# Mutating a nanobody against a PqqD family protein

The target was a PqqD family protein from an Alphaproteobacteria bacterium.

Target sequence: MKPETRYKLDTKALTFEKFDDELIVINLARGTYSSLTGGAPAIFDLLAEARSATDIARLFGFDPDKSLERVSEIAAFLHLLVDNGFVGCVADGPSSPPPPNPFAWSEPAIEVFHDLSDLMKLDPIHEVDAEAGWPTKPQ

Starting nanobody, numbered sequentially along the chain: QVQLVESGGGLVQVGGSLRLSCVVSGSISRIYLIGWYRQAPGKRREMVADILKDGDTLYAGSVKGRFTISRDNAKKTSYLQMNNVKPEDTGVYYCRLLSTRSYWGQGTQVTVSS

Modelled complex:
């Protein structure tokens, strides 16, 4: 992954909701349920527009040429987001302007739960529609 | 769980070479970054080199051209080849990995003598 490669949320498959310091993301196409904490919700929000690891580092107030460790950390997290189906690589296009204030940096963290798929197989009658918060047995 | 074990540290003469290894063990999801950091006495821990999941590398300016980071994904091992070492390379070298969160090793001592 090159630090200038730009990524954008693939929102067609995602449902998400924010709770103070935590972002809950449901990916129905993958059957996953994820909890994003630390710096992860802020990075997720920034990816509403196409952005690179270098872009994101700048938006957190770092100089990408001097804070190489921050660029590496963001790039690794973007790779994780690609693997989990949250973002796709975007061809060149106009960059969105940065927000007026830099974000406070915190190390991003995620917890991915695959239990929704396993739970659905074992007891589909008690399946919960995490997007709607309802059991999915009838429709 | 997850353990990072560094090895290969020791005494090395100025201008010499040393190879550090970091073995990752335990049940861990996909690794997105393995890196090496170092801490000299009385100084803050600093980044030395990172290697990302796709093989891309980043180096601190002080080691670029002298050190090479690599990884063997099958063995879950990272290597730091240290060539043409200098006295300022003396310190404790820590392995770090990023998966869903960050993990650190306990470190291995490297001492560069004249």
């Amino acid at each position: 992954m090159k630090p200038e490669t730009r990524y954008k949320l693939d929102t067609k498959a995602l449902t998400f909701e924010k709770f103070d310091d935590e972002l809950i993301v449901i990916n129905l196409a993958r059957g996953t349920y994820s909890s994003l904490t630390g710096g992860a919700p802020a990075i997720f929000d920034l990816l509403a527009e196409a952005r690179s690891a270098t872009d994101i580092a700048r938006l957190f107030g770092f100089d990408p040429d001097k804070s190489l460790e921050r660029v590496s950390e963001i790039a690794a997290f973007l790779h994780l987001l690609v693997d989990n189906g949250f973002v796709g690589c975007v061809a060149d296009g106009p960059s969105s302007p940065p927000p007026p204030n830099p974000f406070a940096w915190s190390e991003p963290a995620i917890e991915v739960f695959h239990d929704l798929s396993d739970l659905m197989k074992l007891d589909p009658i008690h399946e919960v529609d995490a997007e709607a918060g309802w059991p999915t047995k009838p429709q | 769980q997850v353990q990072l074990v560094e090895s290969g540290g020791g005494l090395v003469q100025v201008g010499g070479s040393l190879r550090l290894s970091c073995v990752v063990s335990g049940s861990i999801s996909r690794i997105y970054l393995i890196g090496w950091y170092r801490q000299a006495p009385g100084k803050r821990r600093e980044m030395v080199a990172d290697i990302l999941k796709d093989g891309d590398t980043l180096y601190a300016g002080s080691v670029k051209g002298r050190f090479t980071i690599s990884r063997d994904n099958a063995k879950k091992t990272s290597y730091l080849q240290m060539n043409n070492v200098k006295p300022e390379d003396t310190g404790v070298y820590y392995c770090r990995l990023l998966s869903t969160r960050s993990y650190w090793g306990q470190g291995t001592q490297v001492t560069v003598s004249s």

All structures and binding effects described here were predicted by computation, and none was measured in an experiment.

## Trial 1: D54W

The starting design served as the first reference. Its D54, in CDR2, hydrogen-bonded to the backbone of target M1 and rested against M1 and H79. Predicted binding with D54W worsened sharply.

The variant could not be placed on the target with confidence. A large indole may not have fitted where the short, polar aspartate had sat beside the target's N-terminus.

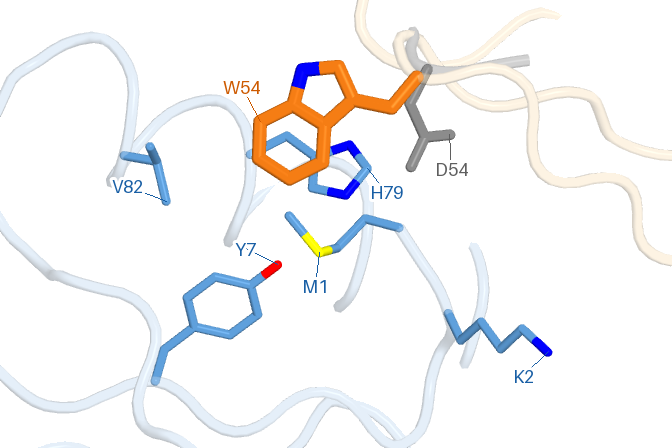
D54W, with the old side chain in gray, the new one in orange, and target residues M1, K2, Y7, H79 and V82 in blue. Throughout, dashed lines are the polar contacts of just the one model drawn; the text counts only contacts that most of the models share.

## Trial 2: T100Q

The binder was changed by T100Q in CDR3, where threonine had touched I110 on a target strand and shared a backbone-to-backbone hydrogen bond with it. What followed in the prediction was little net effect on binding.

Glutamine kept both interactions. A bond between backbones needs no particular side chain, which probably explained the tolerance. The reference kept T100.

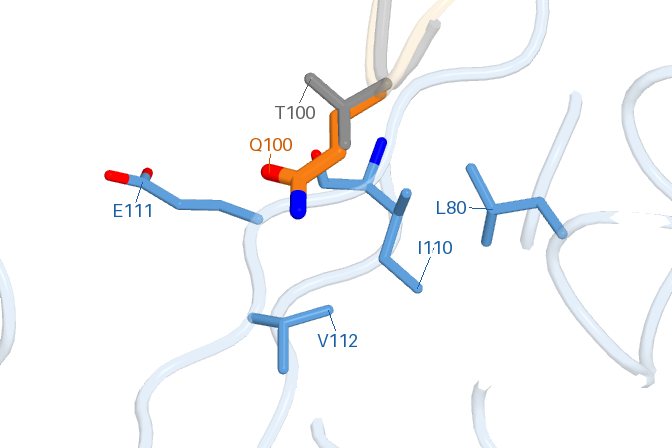
T100Q beside target L80, I110, E111 and V112.

## Trial 3: Y32E

Binder Y32, in CDR1, lay against A76, H79, L80 and D83 on a target helix and hydrogen-bonded to D83. After Y32E, the computed affinity for the target was far lower.

No reliable pose emerged. Glutamate removed the ring and would have brought a negative charge near target D83, and either could have been costly.

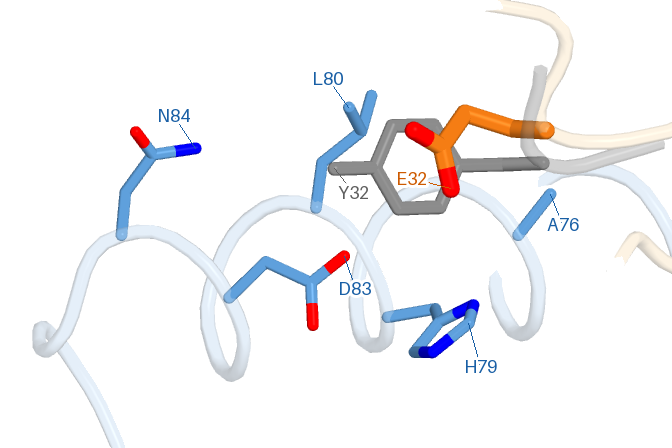
Y32E with target A76, H79, L80, D83 and N84.

## Trial 4: Y32W

Y32W put a larger aromatic residue in place of the same tyrosine, with its helix contacts and its bond to target D83. Modelled binding worsened greatly.

Here too the binder's placement was uncertain. Aromatic character alone was evidently insufficient, and the site may have depended on tyrosine's particular shape and hydroxyl group.

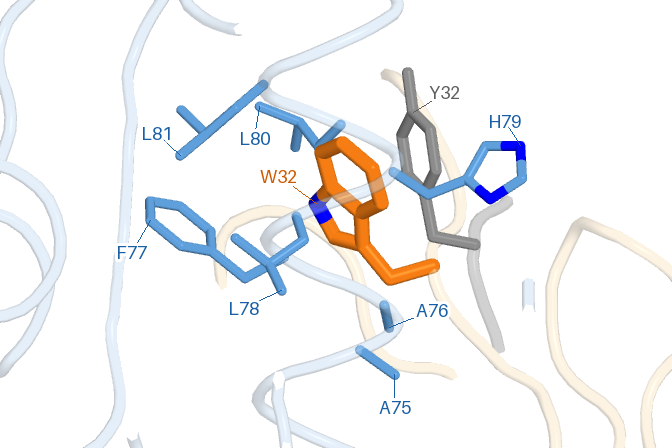
Y32W laid onto the earlier design's pose, with target residues A75 through L81.

## Trial 5: L52I

The mutation L52I altered a CDR2 leucine that had rested on target A76. The predicted consequence was impaired binding.

Isoleucine touched target S72, A75 and A76. Elsewhere, binder D56 gained packing against target M1, while binder L98 lost contact with target E73. Branching closer to the backbone may have shifted the fit unfavorably, although the contacts alone did not explain the decline.

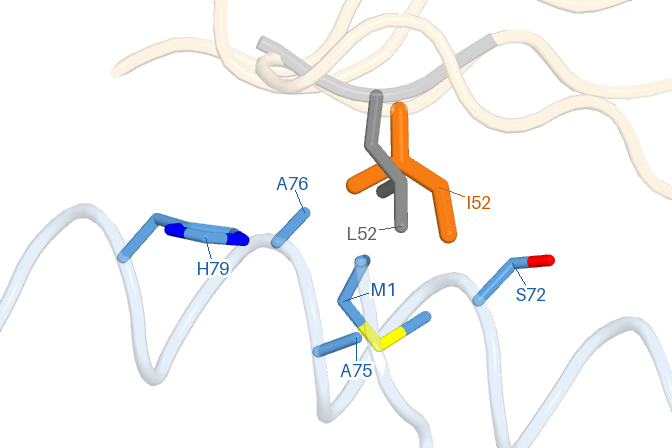
L52I among target M1, S72, A75, A76 and H79.

## Trial 6: D56P

Binder D56, in CDR2, formed a hydrogen bond to the backbone of target M1. After D56P, the expected affinity was lower.

Proline only grazed M1, and the hydrogen bond was gone. That loss was a plausible cause, though proline also restricts the backbone and may have strained the loop.

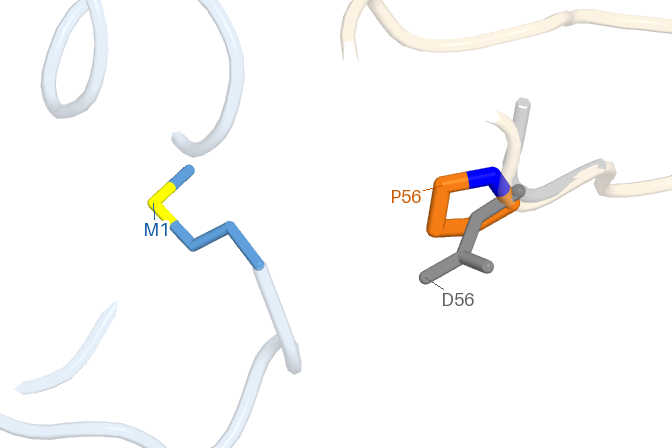
D56P near target M1, with the old binder laid onto the new pose.

## Trial 7: T100W

T100W replaced the CDR3 threonine that lay against target I110 and paired with its backbone. Binding with this mutation was predicted to worsen severely.

The prediction gave no dependable arrangement of the complex. Since glutamine had been tolerated, the likely problem was the rigid bulk of tryptophan, which may have kept the backbones apart.

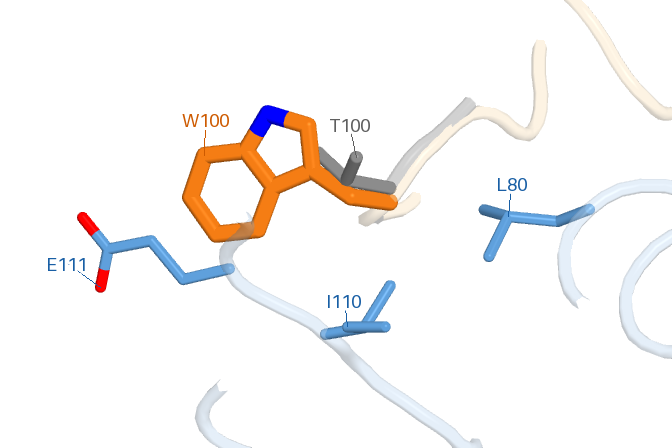
T100W laid onto the earlier design's pose, beside target L80, I110 and E111.

## Trial 8: L58F

The binder was changed by L58F, at a CDR2 position where leucine had touched target L68. What followed was an enhancement of computed binding.

Phenylalanine kept the L68 contact and extended to target V71 and S72. Its longer reach probably let it cover more of the helix surface. The L58F design became the reference.

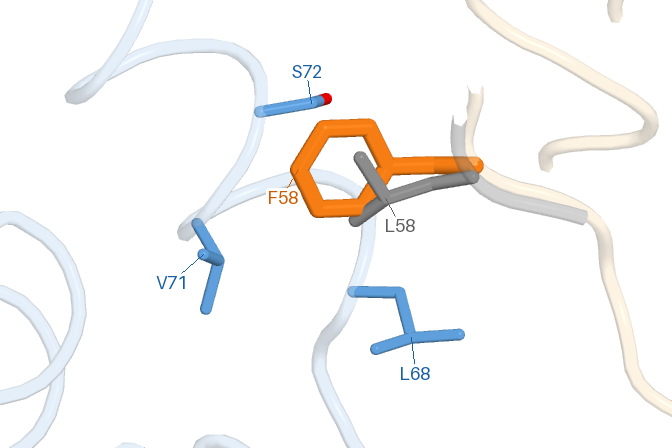
L58F with target L68, V71 and S72.

## Trial 9: K53D

Binder K53, in CDR2, leaned against target H79. After K53D, the predicted affinity for the target was higher.

Aspartate stayed against H79 and added a hydrogen bond to it. A short carboxylate can accept such a bond from histidine, and this apparently outweighed the packing lost between binder L52 and target S72 and between binder D54 and target M1. K53D was carried forward, making K53D/L58F the reference.

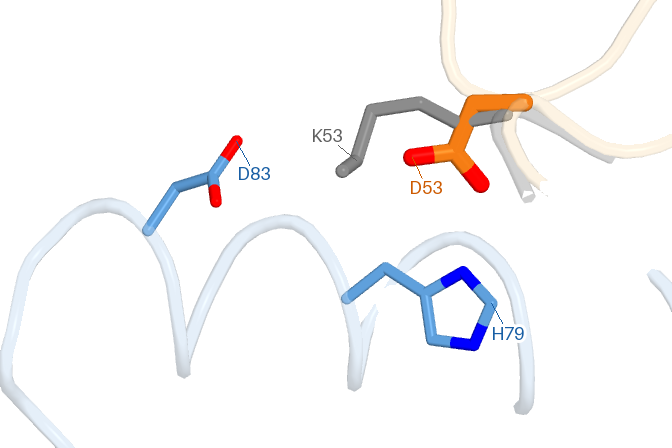
K53D with target H79 and D83.

## Trial 10: L52Y

In this reference, binder L52 sat against target A76 and H79. Modelled binding with L52Y worsened substantially.

Tyrosine met target M1 and A75 instead. Binder L98 gained contact with target A76, but binder M47, D50 and F58 lost their packing against target E69, S72 and V71, respectively. The ring probably did not fit leucine's space and displaced its neighbors along the helix. Together with L52I, this suggested a site sensitive to both size and shape.

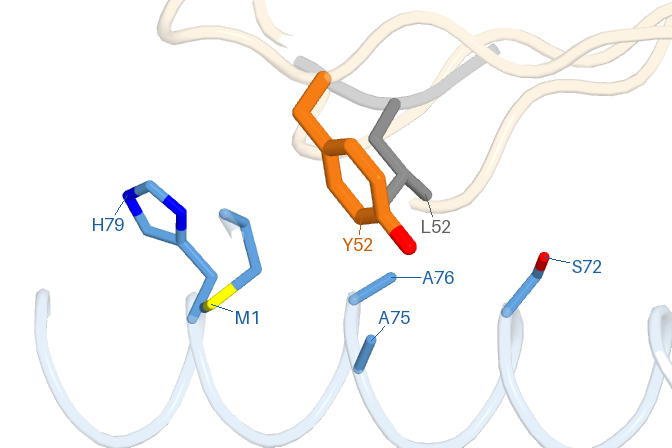
L52Y among target M1, S72, A75, A76 and H79.

## Trial 11: D50S

The mutation D50S shortened a CDR2 residue that had both pressed against target S72 and hydrogen-bonded to it. Essentially no net effect on binding was predicted.

Serine kept the hydrogen bond without the packing. Binder F58 exchanged target V71 for L68, while binder L33 and R96 lost packing against target A76 and E73, respectively. The hydrogen bond may therefore have mattered more here than the charge. The reference kept D50.

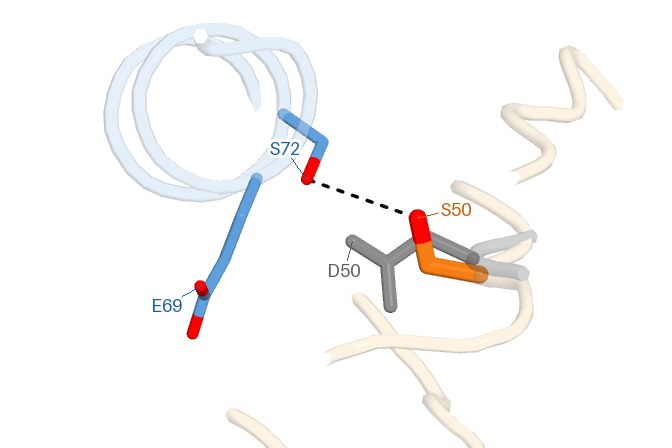
D50S beside target E69 and S72.

## Trial 12: R96L

Binder R96, in CDR3, lay against target E73 and formed salt bridges with both E73 and E107. After R96L, the computed affinity was much lower.

No trustworthy pose was found. Leucine is shorter than arginine and uncharged, so it probably left these target glutamates without a positive partner.

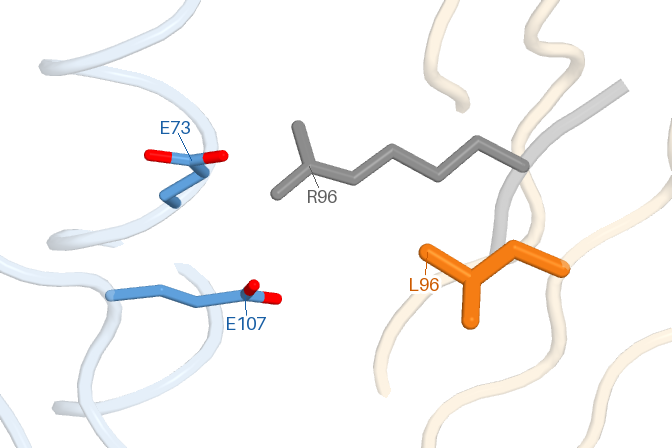
R96L with target E73 and E107.

## Trial 13: F58K

Binder F58 contacted target M1, V71 and S72 in the current reference. Predicted binding with F58K held at about the same level.

Lysine only brushed target P3, L68, V71 and S72. Binder L33, M47 and D50 also lost packing against target A76, L68 and S72, respectively. These thinner contacts did not explain the unchanged outcome, but the result argued against a strict need for a ring at this position. The reference kept F58.

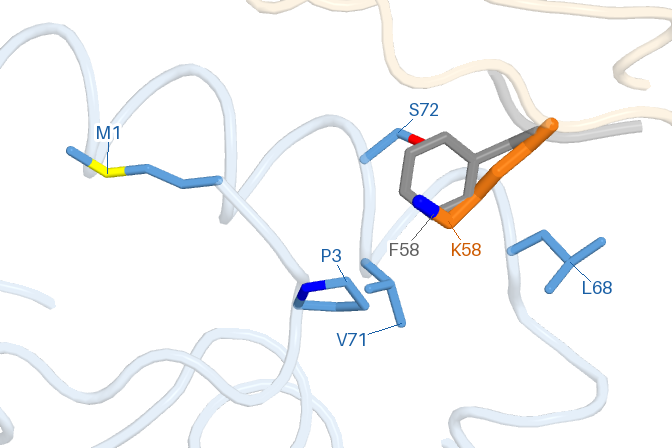
F58K among target M1, P3, L68, V71 and S72.

## Trial 14: Y32D

The binder was changed by Y32D, replacing the tyrosine that spanned target A76, H79, L80 and D83. What followed was a large impairment of modelled binding.

The variant had no well-defined position on the target. Aspartate was probably too short to cover the helix and, like glutamate, may have been repelled by target D83.

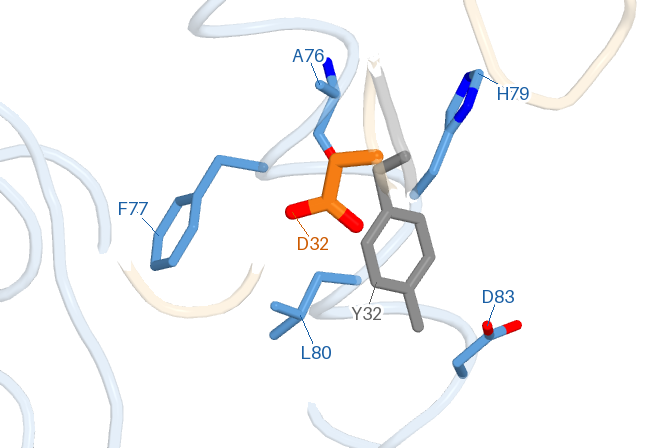
Y32D laid onto the earlier design's pose, with target A76, F77, H79, L80 and D83.

## Trial 15: L33F

Binder L33, in CDR1, nestled against target S72 and A76. After L33F, the expected affinity for the target was lower.

Phenylalanine kept A76 but traded S72 for target E73, while binder L98 moved from E73 to A76. Binder L52 and F58 gained contact with target S72 and L68, respectively. The ring may have crowded L98 aside while offering the charged E73 a poor partner.

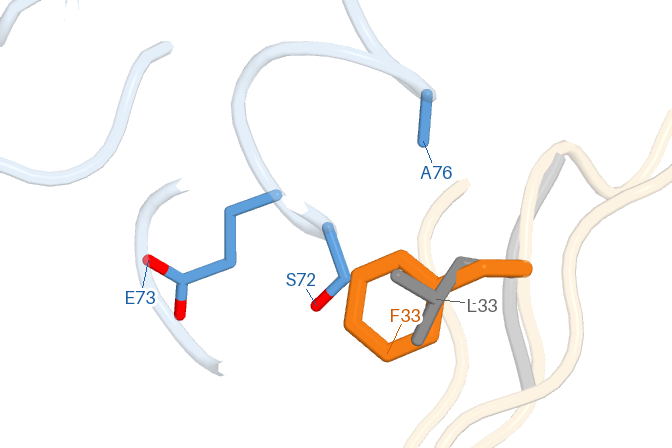
L33F beside target S72, E73 and A76.

## Trial 16: F58Y

F58Y added a hydroxyl to the binder ring that touched target M1, V71 and S72. Computed binding with this mutation held roughly steady.

Tyrosine retained V71 and S72 but no longer lay against M1. The preserved helix contacts were probably sufficient, with no evident benefit from the hydroxyl. The reference was unchanged.

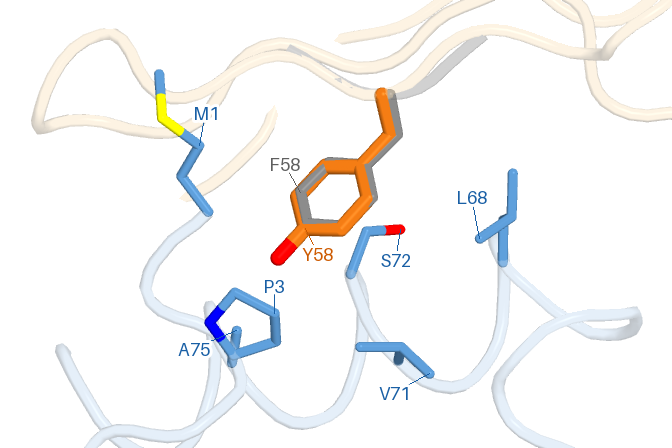
F58Y with target M1, P3, L68, V71, S72 and A75.

## The final design and the target's preferences

The best design overall was K53D/L58F. It was predicted to bind far better than the starting nanobody, and its interface was modelled with confidence.

Final sequence: QVQLVESGGGLVQVGGSLRLSCVVSGSISRIYLIGWYRQAPGKRREMVADILDDGDTFYAGSVKGRFTISRDNAKKTSYLQMNNVKPEDTGVYYCRLLSTRSYWGQGTQVTVSS

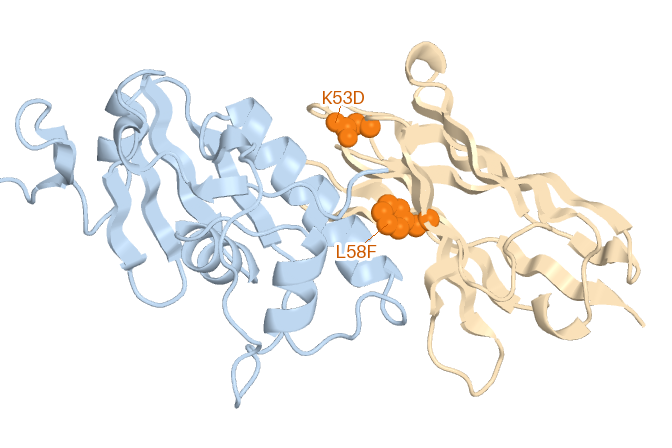
The final complex, with the target in pale blue, the binder in pale orange, and the K53D/L58F side chains as orange spheres.

The predictions favored a binder that fitted closely along the target's helical surface from L68 to D83. In CDR1, that meant tyrosine at position 32, covering the helix and bonding to target D83, and leucine rather than phenylalanine at 33. In CDR3, they favored the positive R96 against target E73 and E107, and a moderately sized residue at 100, threonine or glutamine, whose backbone could pair with target I110.

The predicted gains came from CDR2: an aspartate at 53 that hydrogen-bonded to target H79, and a side chain with more reach than leucine at 58, where phenylalanine, tyrosine and lysine fared similarly. Nearby, the predictions preferred leucine at 52, aspartate over the alternatives tried at 54 and 56, and a hydrogen-bonding partner for target S72 at 50, either aspartate or serine.

The changes to avoid, according to these predictions, were larger aromatic residues at binder positions 32, 33, 52, 54 and 100, acidic residues at 32, isoleucine at 52, proline at 56, and a hydrophobic replacement such as leucine for R96.